Designing a nanobody against a nitrogenase beta subunit

A phenylalanine sits on one helix of our target, its ring surrounded by charged neighbors. The target is nitrogenase molybdenum-iron protein subunit beta from Lacrimispora, possibly just one domain of it, and the binder is a 118-residue nanobody. All structures and binding outcomes here come from computation, and none has been measured.

The target sequence: MKNQKRKRVGARRKKEYSRREGLHRLLDLVLDINGINRRDHEITGNLPTAFFDFSGHTAAAHMRVYTSGWGSGQDHEWCCDVWEDGDINEAIKQLEKLKFDLRSGANEPT

The starting binder: QVQLQESGGGLVQPGGSLRLSCIASGRTDSISVMGWFRQVPGKERTFVSGIVFFDDSTYYVNSVKGRFTISRDRAKNTVYLQMNSLKPEDTAVYYCAADTEGSTELYWGQGTQVTVSS

A model of the two together, with the target as the first chain:
Amino acid sequence: MKNQKRKRVGARRKKEYSRREGLHRLLDLVLDINGINRRDHEITGNLPTAFFDFSGHTAAAHMRVYTSGWGSGQDHEWCCDVWEDGDINEAIKQLEKLKFDLRSGANEPT
Amino acid sequence: QVQLQESGGGLVQPGGSLRLSCIASGRTDSISVMGWFRQVPGKERTFVSGIVFFDDSTYYVNSVKGRFTISRDRAKNTVYLQMNSLKPEDTAVYYCAADTEGSTELYWGQGTQVTVSS
């Protein structure tokens, strides 16, 4: 348990999420990547399209991202699964890296 | 809101070094990742390097691995990009970027020119 409290007294890590907090954070990240409006390649082009699923029978979170926009017959380019005993903080880090790399919004610098 | 101010760009010969700095100000407590992108005229802005604030882990585009090092000074809200063994293909405008919780957009600096030429 690298994330346990005993490790935190001298460890470099600044923050750890409980599982419930981490699931909320993962969903927030998916919403940040996708936005809250409909995504369809024919309408929104290459804007990233992200999916979040929580499976009640496995208690696992599943994330899928179409980094170049969602379209019929396309596969997602990125996925992450967090099982009941999975490291939710690592999943958050991976999704934070993805969000940053996607350059969402594609707006010119100010 | 977050404001970003870059510095450290300039003209350097191939094989030389530069260090870029980016100071973040404003509502910096929600920053989750900071890093650098670069843009060559006529092309899209591309990722160079990032540092994840959660655990200070770093990551890079393959073309700069081993030559560039990103780091931060938490007390100064500053991120650095040490660029060594510079090549002409590293010539670009370098933009600092910050991602925050709850935003679909990155915050951007104004950019700093790096030119590698003999």

Numbering runs sequentially along each chain, without an antibody scheme. Mutations are always in the binder, and each variant is compared with the baseline, the best design so far.

At the start, binder V33, F37, F47, A97 and L106 gather around that phenylalanine, target F100. The binder's CDR2 loop lies against target E16, Y17, N89, K93 and K97, while CDR3 reaches target R25, D32 and K99.

For this binder, D99E is predicted to hinder binding severely. The CDR3 aspartate forms a salt bridge with target K99, whereas the glutamate variant has no reliable pose. The charge is unchanged, so the extra methylene probably does not fit.

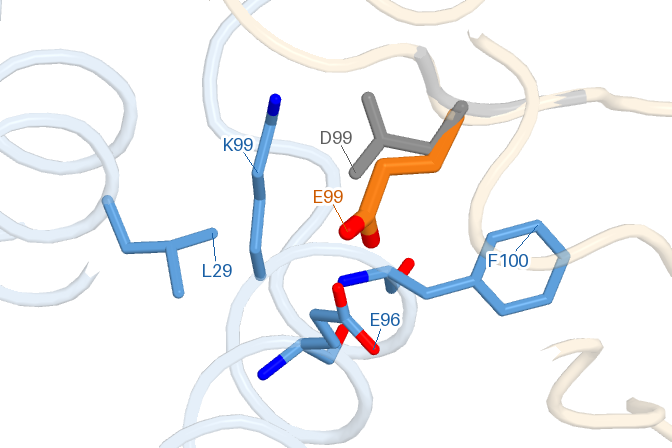
D99E near target K99 and F100, with the old side chain gray, the new one orange and target residues blue. Dashes in these pictures mark polar contacts in a single prediction; the text goes by what most predictions agree on, which may be fewer bonds.

The model suggests that T104N leaves affinity about where it was. This CDR3 position trades packing against target D32 for a backbone hydrogen bond to target R103, which binder L106 now also touches. The exchange seems even, and the baseline stays.

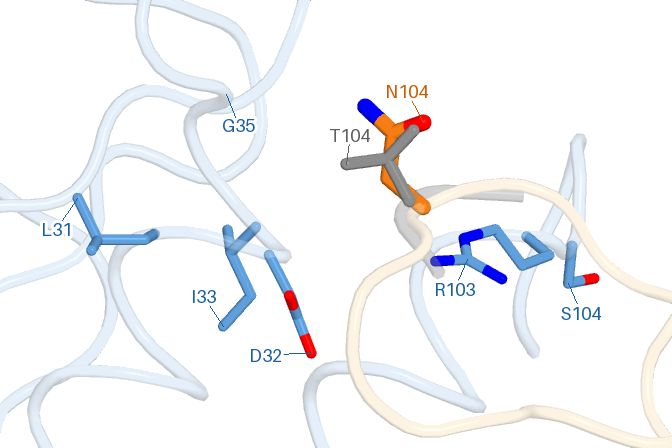
T104N with target D32 and R103.

The E101R variant shows improved predicted binding. Both side chains pack against target R25, and arginine brings like charges together, so this CDR3 contact does not explain the gain. The pose shifts, however: binder S32 now hydrogen-bonds to target E96, binder V52 moves from target K93 to E96, and binder F54 makes a backbone-to-backbone hydrogen bond with target K15. The benefit may lie in this reseating. E101R enters the baseline.

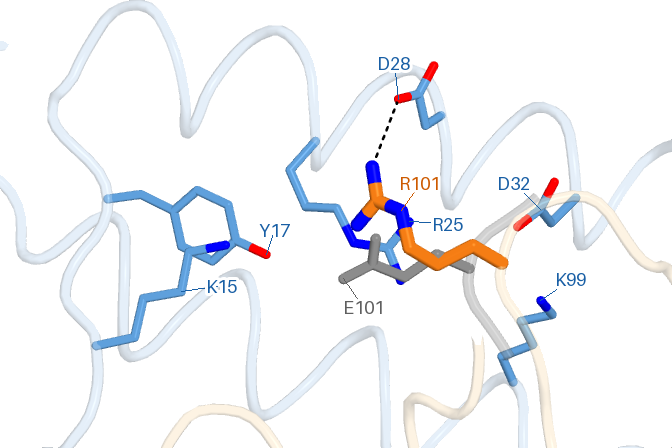
E101R with target R25, D28 and D32.

Here's the takeaway for S32R with R101E: predicted binding deteriorates. In CDR1, position 32 gives up its hydrogen bond to target E96 and puts a positive charge beside target R25. The restored glutamate sits near target D28, another like-charge pairing. Either could be costly, and neither is kept.

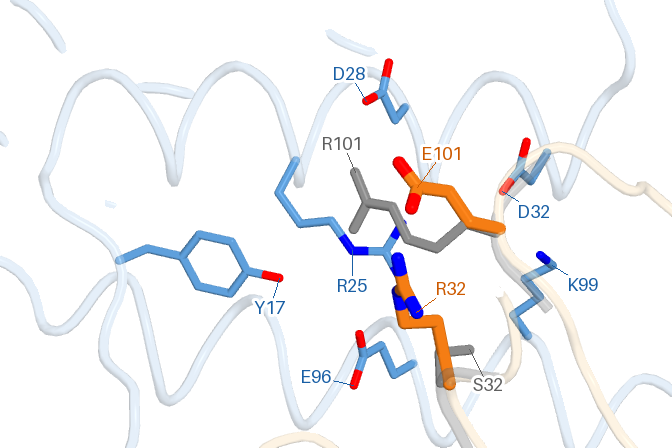
S32R and R101E with target R25, D28 and E96.

Applied to this binder, G102R is predicted to be detrimental. The CDR3 arginine keeps glycine's backbone hydrogen bond to target D32 and adds a salt bridge with target D28. But binder S32 and V52 lose target E96, and binder F54 loses target I92. Those distant losses may outweigh the new ion pair.

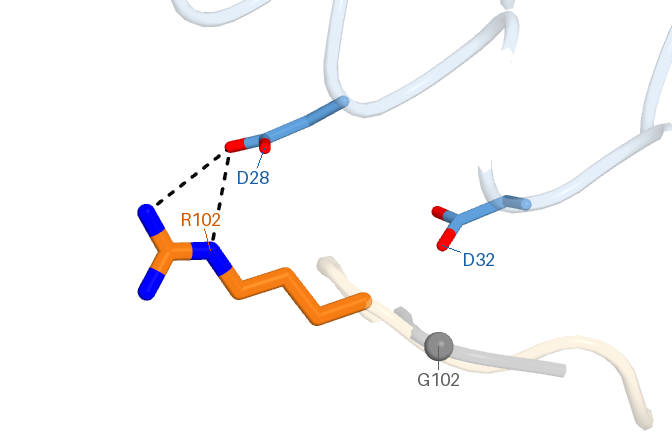
G102R with target D28 and D32.

For this binder, F54D with R101L is expected to hinder binding greatly. The CDR2 phenylalanine packs on target Y17, N89, I92 and K93; aspartate abandons that surface and lands near the negative target E96. Leucine still touches target R25, so position 54 is the likelier culprit, though it is not tested alone.

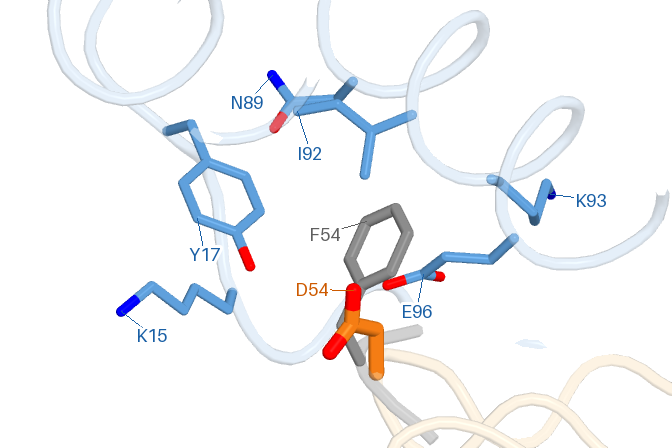
F54D with target Y17, I92, K93 and E96.

The model suggests that S32N, D55R, S57T and E105Q together leave affinity far lower than before. No dependable pose emerges. In the baseline, binder S32 bonds to target E96, D55 and S57 in CDR2 meet target K93, and E105 in CDR3 lies near target E108. D55R turns a salt bridge into possible repulsion, but blame cannot be assigned among four mutations.

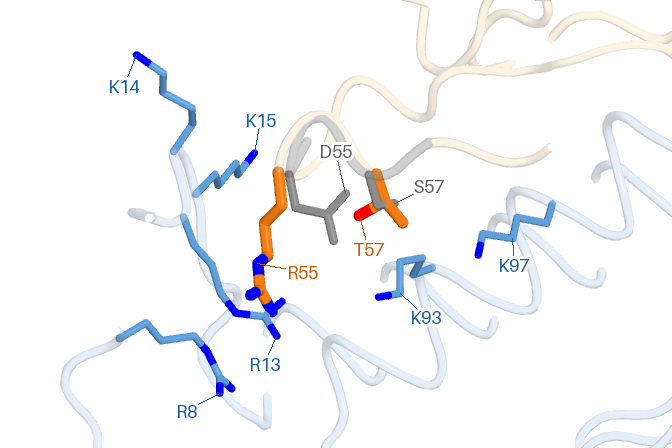
D55R and S57T, overlaid on the baseline pose, with target K15, K93 and K97.

The V52D and R101W variant shows sharply reduced predicted binding. Valine in CDR2 packs against target E96 and K97, and arginine against target R25, but the variant cannot be placed with confidence. A carboxylate beside target E96 and a bulky indole in CDR3 are both plausible liabilities.

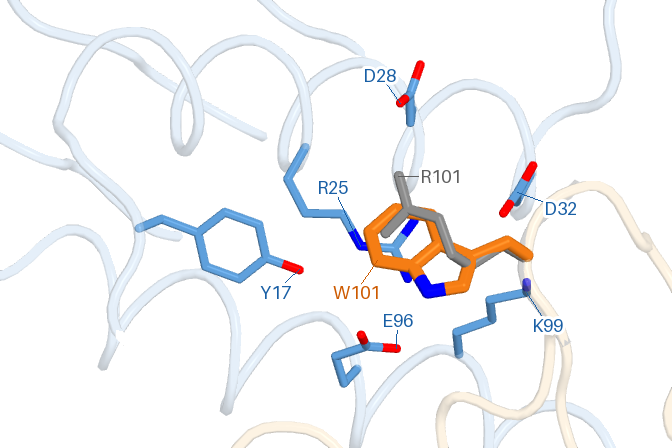
R101W, overlaid on the baseline pose, with target Y17, R25 and D28.

Here's the takeaway for S32Y, D56E, G102K and T104D: predicted binding deteriorates badly. Binder D56 in CDR2 has no steady contact, but the other three positions hydrogen-bond to target E96, D32 and R103, respectively. The variant's pose is too uncertain to show which mutation matters.

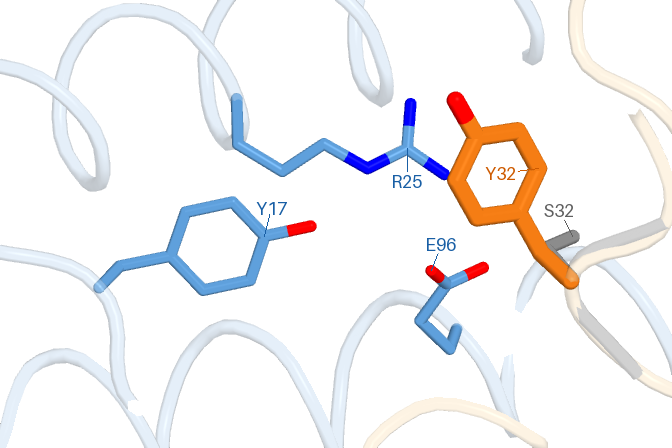
S32Y, overlaid on the baseline pose, with target Y17, R25 and E96.

Applied to this binder, F54L with D55Y is predicted to be beneficial. Leucine keeps the packing on target N89, I92 and K93 but lets go of target K15 and Y17. Tyrosine replaces the salt bridge to target K93 with packing on target E16 and N89 and a hydrogen bond to E16, using both ring and hydroxyl. The pose shifts, bringing binder framework residues F37 and F47 onto target A106. Both mutations join the baseline and share the credit.

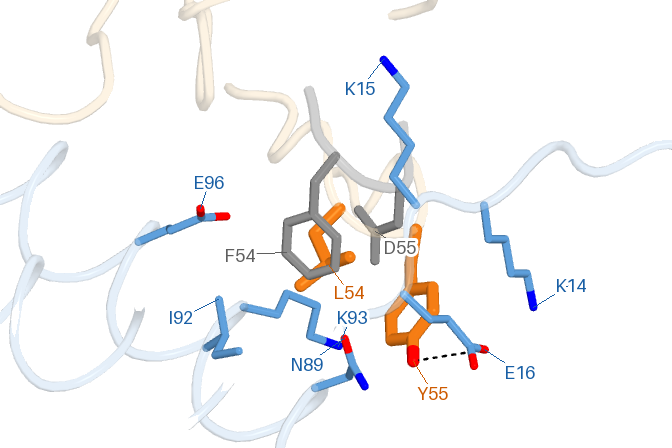
F54L and D55Y with target E16, N89, I92 and K93.

For this binder, T100L with G102R is predicted to be roughly binding-neutral. The two CDR3 positions keep their backbone hydrogen bonds to target K99 and D32, and this time arginine forms no salt bridge. Main-chain contacts can survive a change of side chain, which may explain the tolerance. The baseline stays.

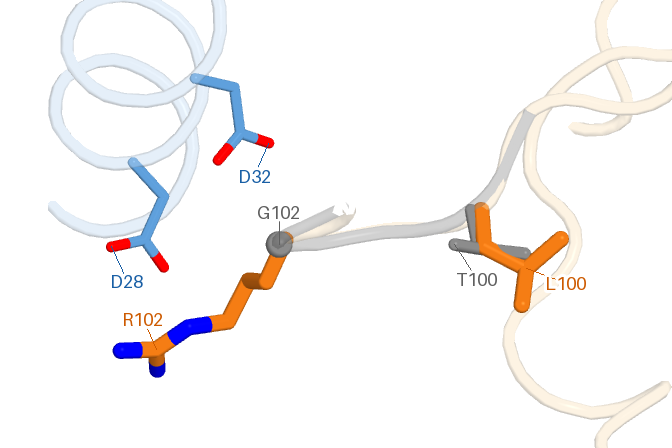
T100L and G102R with target D28 and D32.

The model suggests that L54P, Y55W, T100R and R101G leave affinity much lower than before. Proline loses leucine's packing and only grazes target K15. Tryptophan packs on target Y17, N89 and K93 but lacks the hydrogen bond to target E16. In the shifted pose, binder positions 100 and 101 scarcely reach target K99 and R25, so both loops appear to loosen.

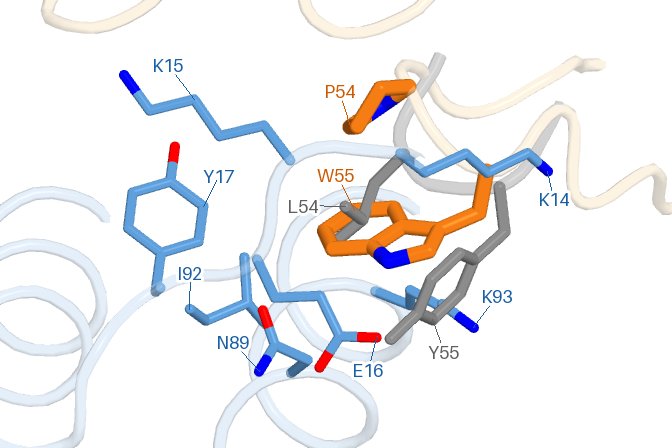
L54P and Y55W with target K15, Y17, N89 and K93.

The variant with V33Q, G35E, L54I and Y59H shows greatly reduced predicted binding. It has no trustworthy pose. In the baseline, binder V33 and G35 in CDR1 face target F100, L54 contacts target I92, and Y59 in CDR2 meets target K97 and D101. Crowding the target's phenylalanine with polar groups is one possible cause.

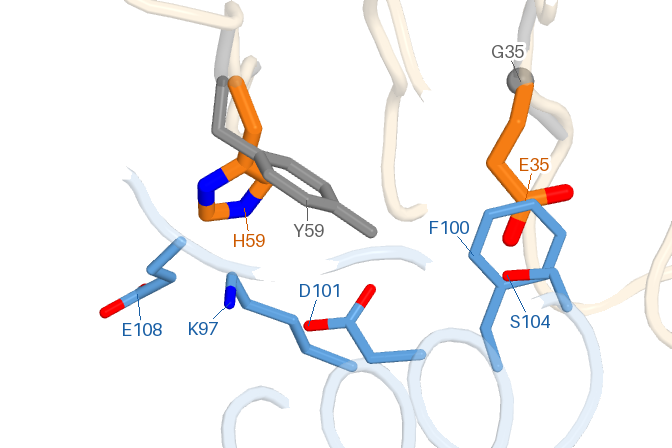
G35E and Y59H, overlaid on the baseline pose, with target K97, F100 and D101.

Here's the takeaway for L54S with Y55Q: predicted binding deteriorates steeply. The pose shifts, serine hydrogen-bonds to target K15 and E96, and glutamine to the backbone of target N89. Yet leucine's packing and tyrosine's hold on target E16 are gone. Polar contacts, which compete with water, seem a poor substitute for larger nonpolar surfaces here.

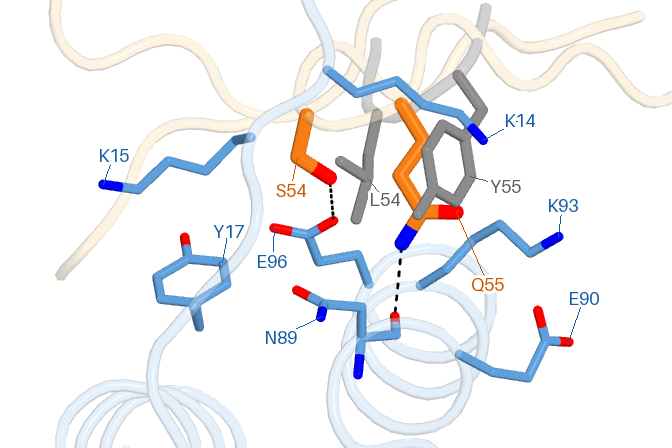
L54S and Y55Q with target K15, N89, K93 and E96.

Applied to this binder, D99I is predicted to be highly detrimental. The aspartate now bridges both target K99 and R103, which isoleucine cannot do, and no convincing pose remains. Together with D99E, this suggests that the position needs both a negative charge and a short reach.

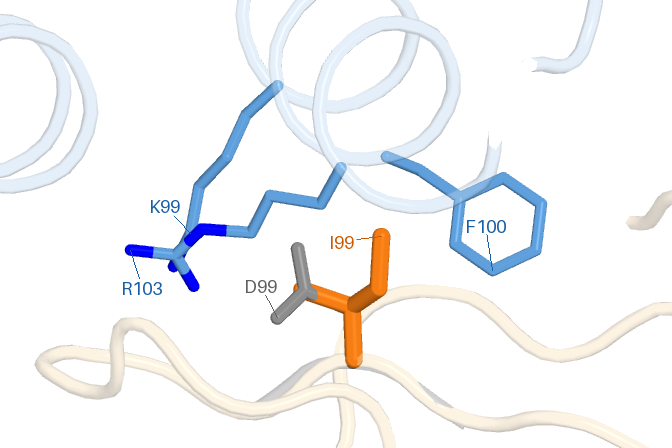
D99I, overlaid on the baseline pose, with target K99, F100 and R103.

For this binder, the combination of V52I, L54F, G102R and S103H is predicted to help binding. Isoleucine adds target E96 to valine's contacts with target K93 and K97. Phenylalanine moves position 54 from target N89, I92 and K93 onto target K15, E16 and Y17. Arginine forms a salt bridge with target D28, while histidine in CDR3 keeps only the backbone one of serine's two hydrogen bonds to target R103. All four are kept, and none can be credited alone. Notice that G102R has now appeared in a loss, a tie and a gain.

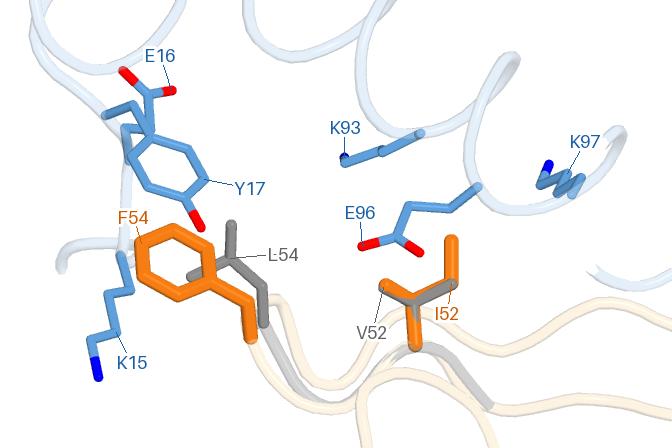
V52I and L54F with target K15, E16, Y17, K93, E96 and K97, the previous binder overlaid on the new pose.

This variant is the best overall, with a confidently modelled interface and far better predicted binding than the start. It carries V52I, D55Y, E101R, G102R and S103H, with position 54 back to phenylalanine.

The final binder: QVQLQESGGGLVQPGGSLRLSCIASGRTDSISVMGWFRQVPGKERTFVSGIIFFYDSTYYVNSVKGRFTISRDRAKNTVYLQMNSLKPEDTAVYYCAADTRRHTELYWGQGTQVTVSS

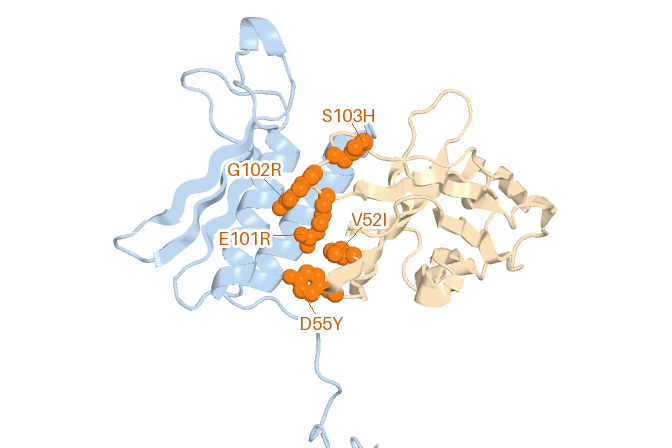
The final complex, with the target pale blue, the binder pale orange and side chains that differ from the start as orange spheres.

What does this target want? The predictions favor nonpolar cover for target F100, supplied by binder V33, F37, F47, A97 and L106, and an aspartate at binder position 99 to pair with target K99 and R103. In CDR2 they favor valine or isoleucine at 52, phenylalanine or leucine at 54, and tyrosine at 55, together covering target K15 to Y17 and the helix face from target N89 to K97. They also favor serine at binder 32, facing target E96, and arginine over glutamate at binder 101. Arginine at binder 102 can reach target D28, but its value appears to depend on context.

The predictions argue most directly against lengthening or neutralizing binder D99. Less certainly, since these mutations come in groups, they discourage small polar residues or proline at binder 54, acids near target E96, and polar side chains against target F100.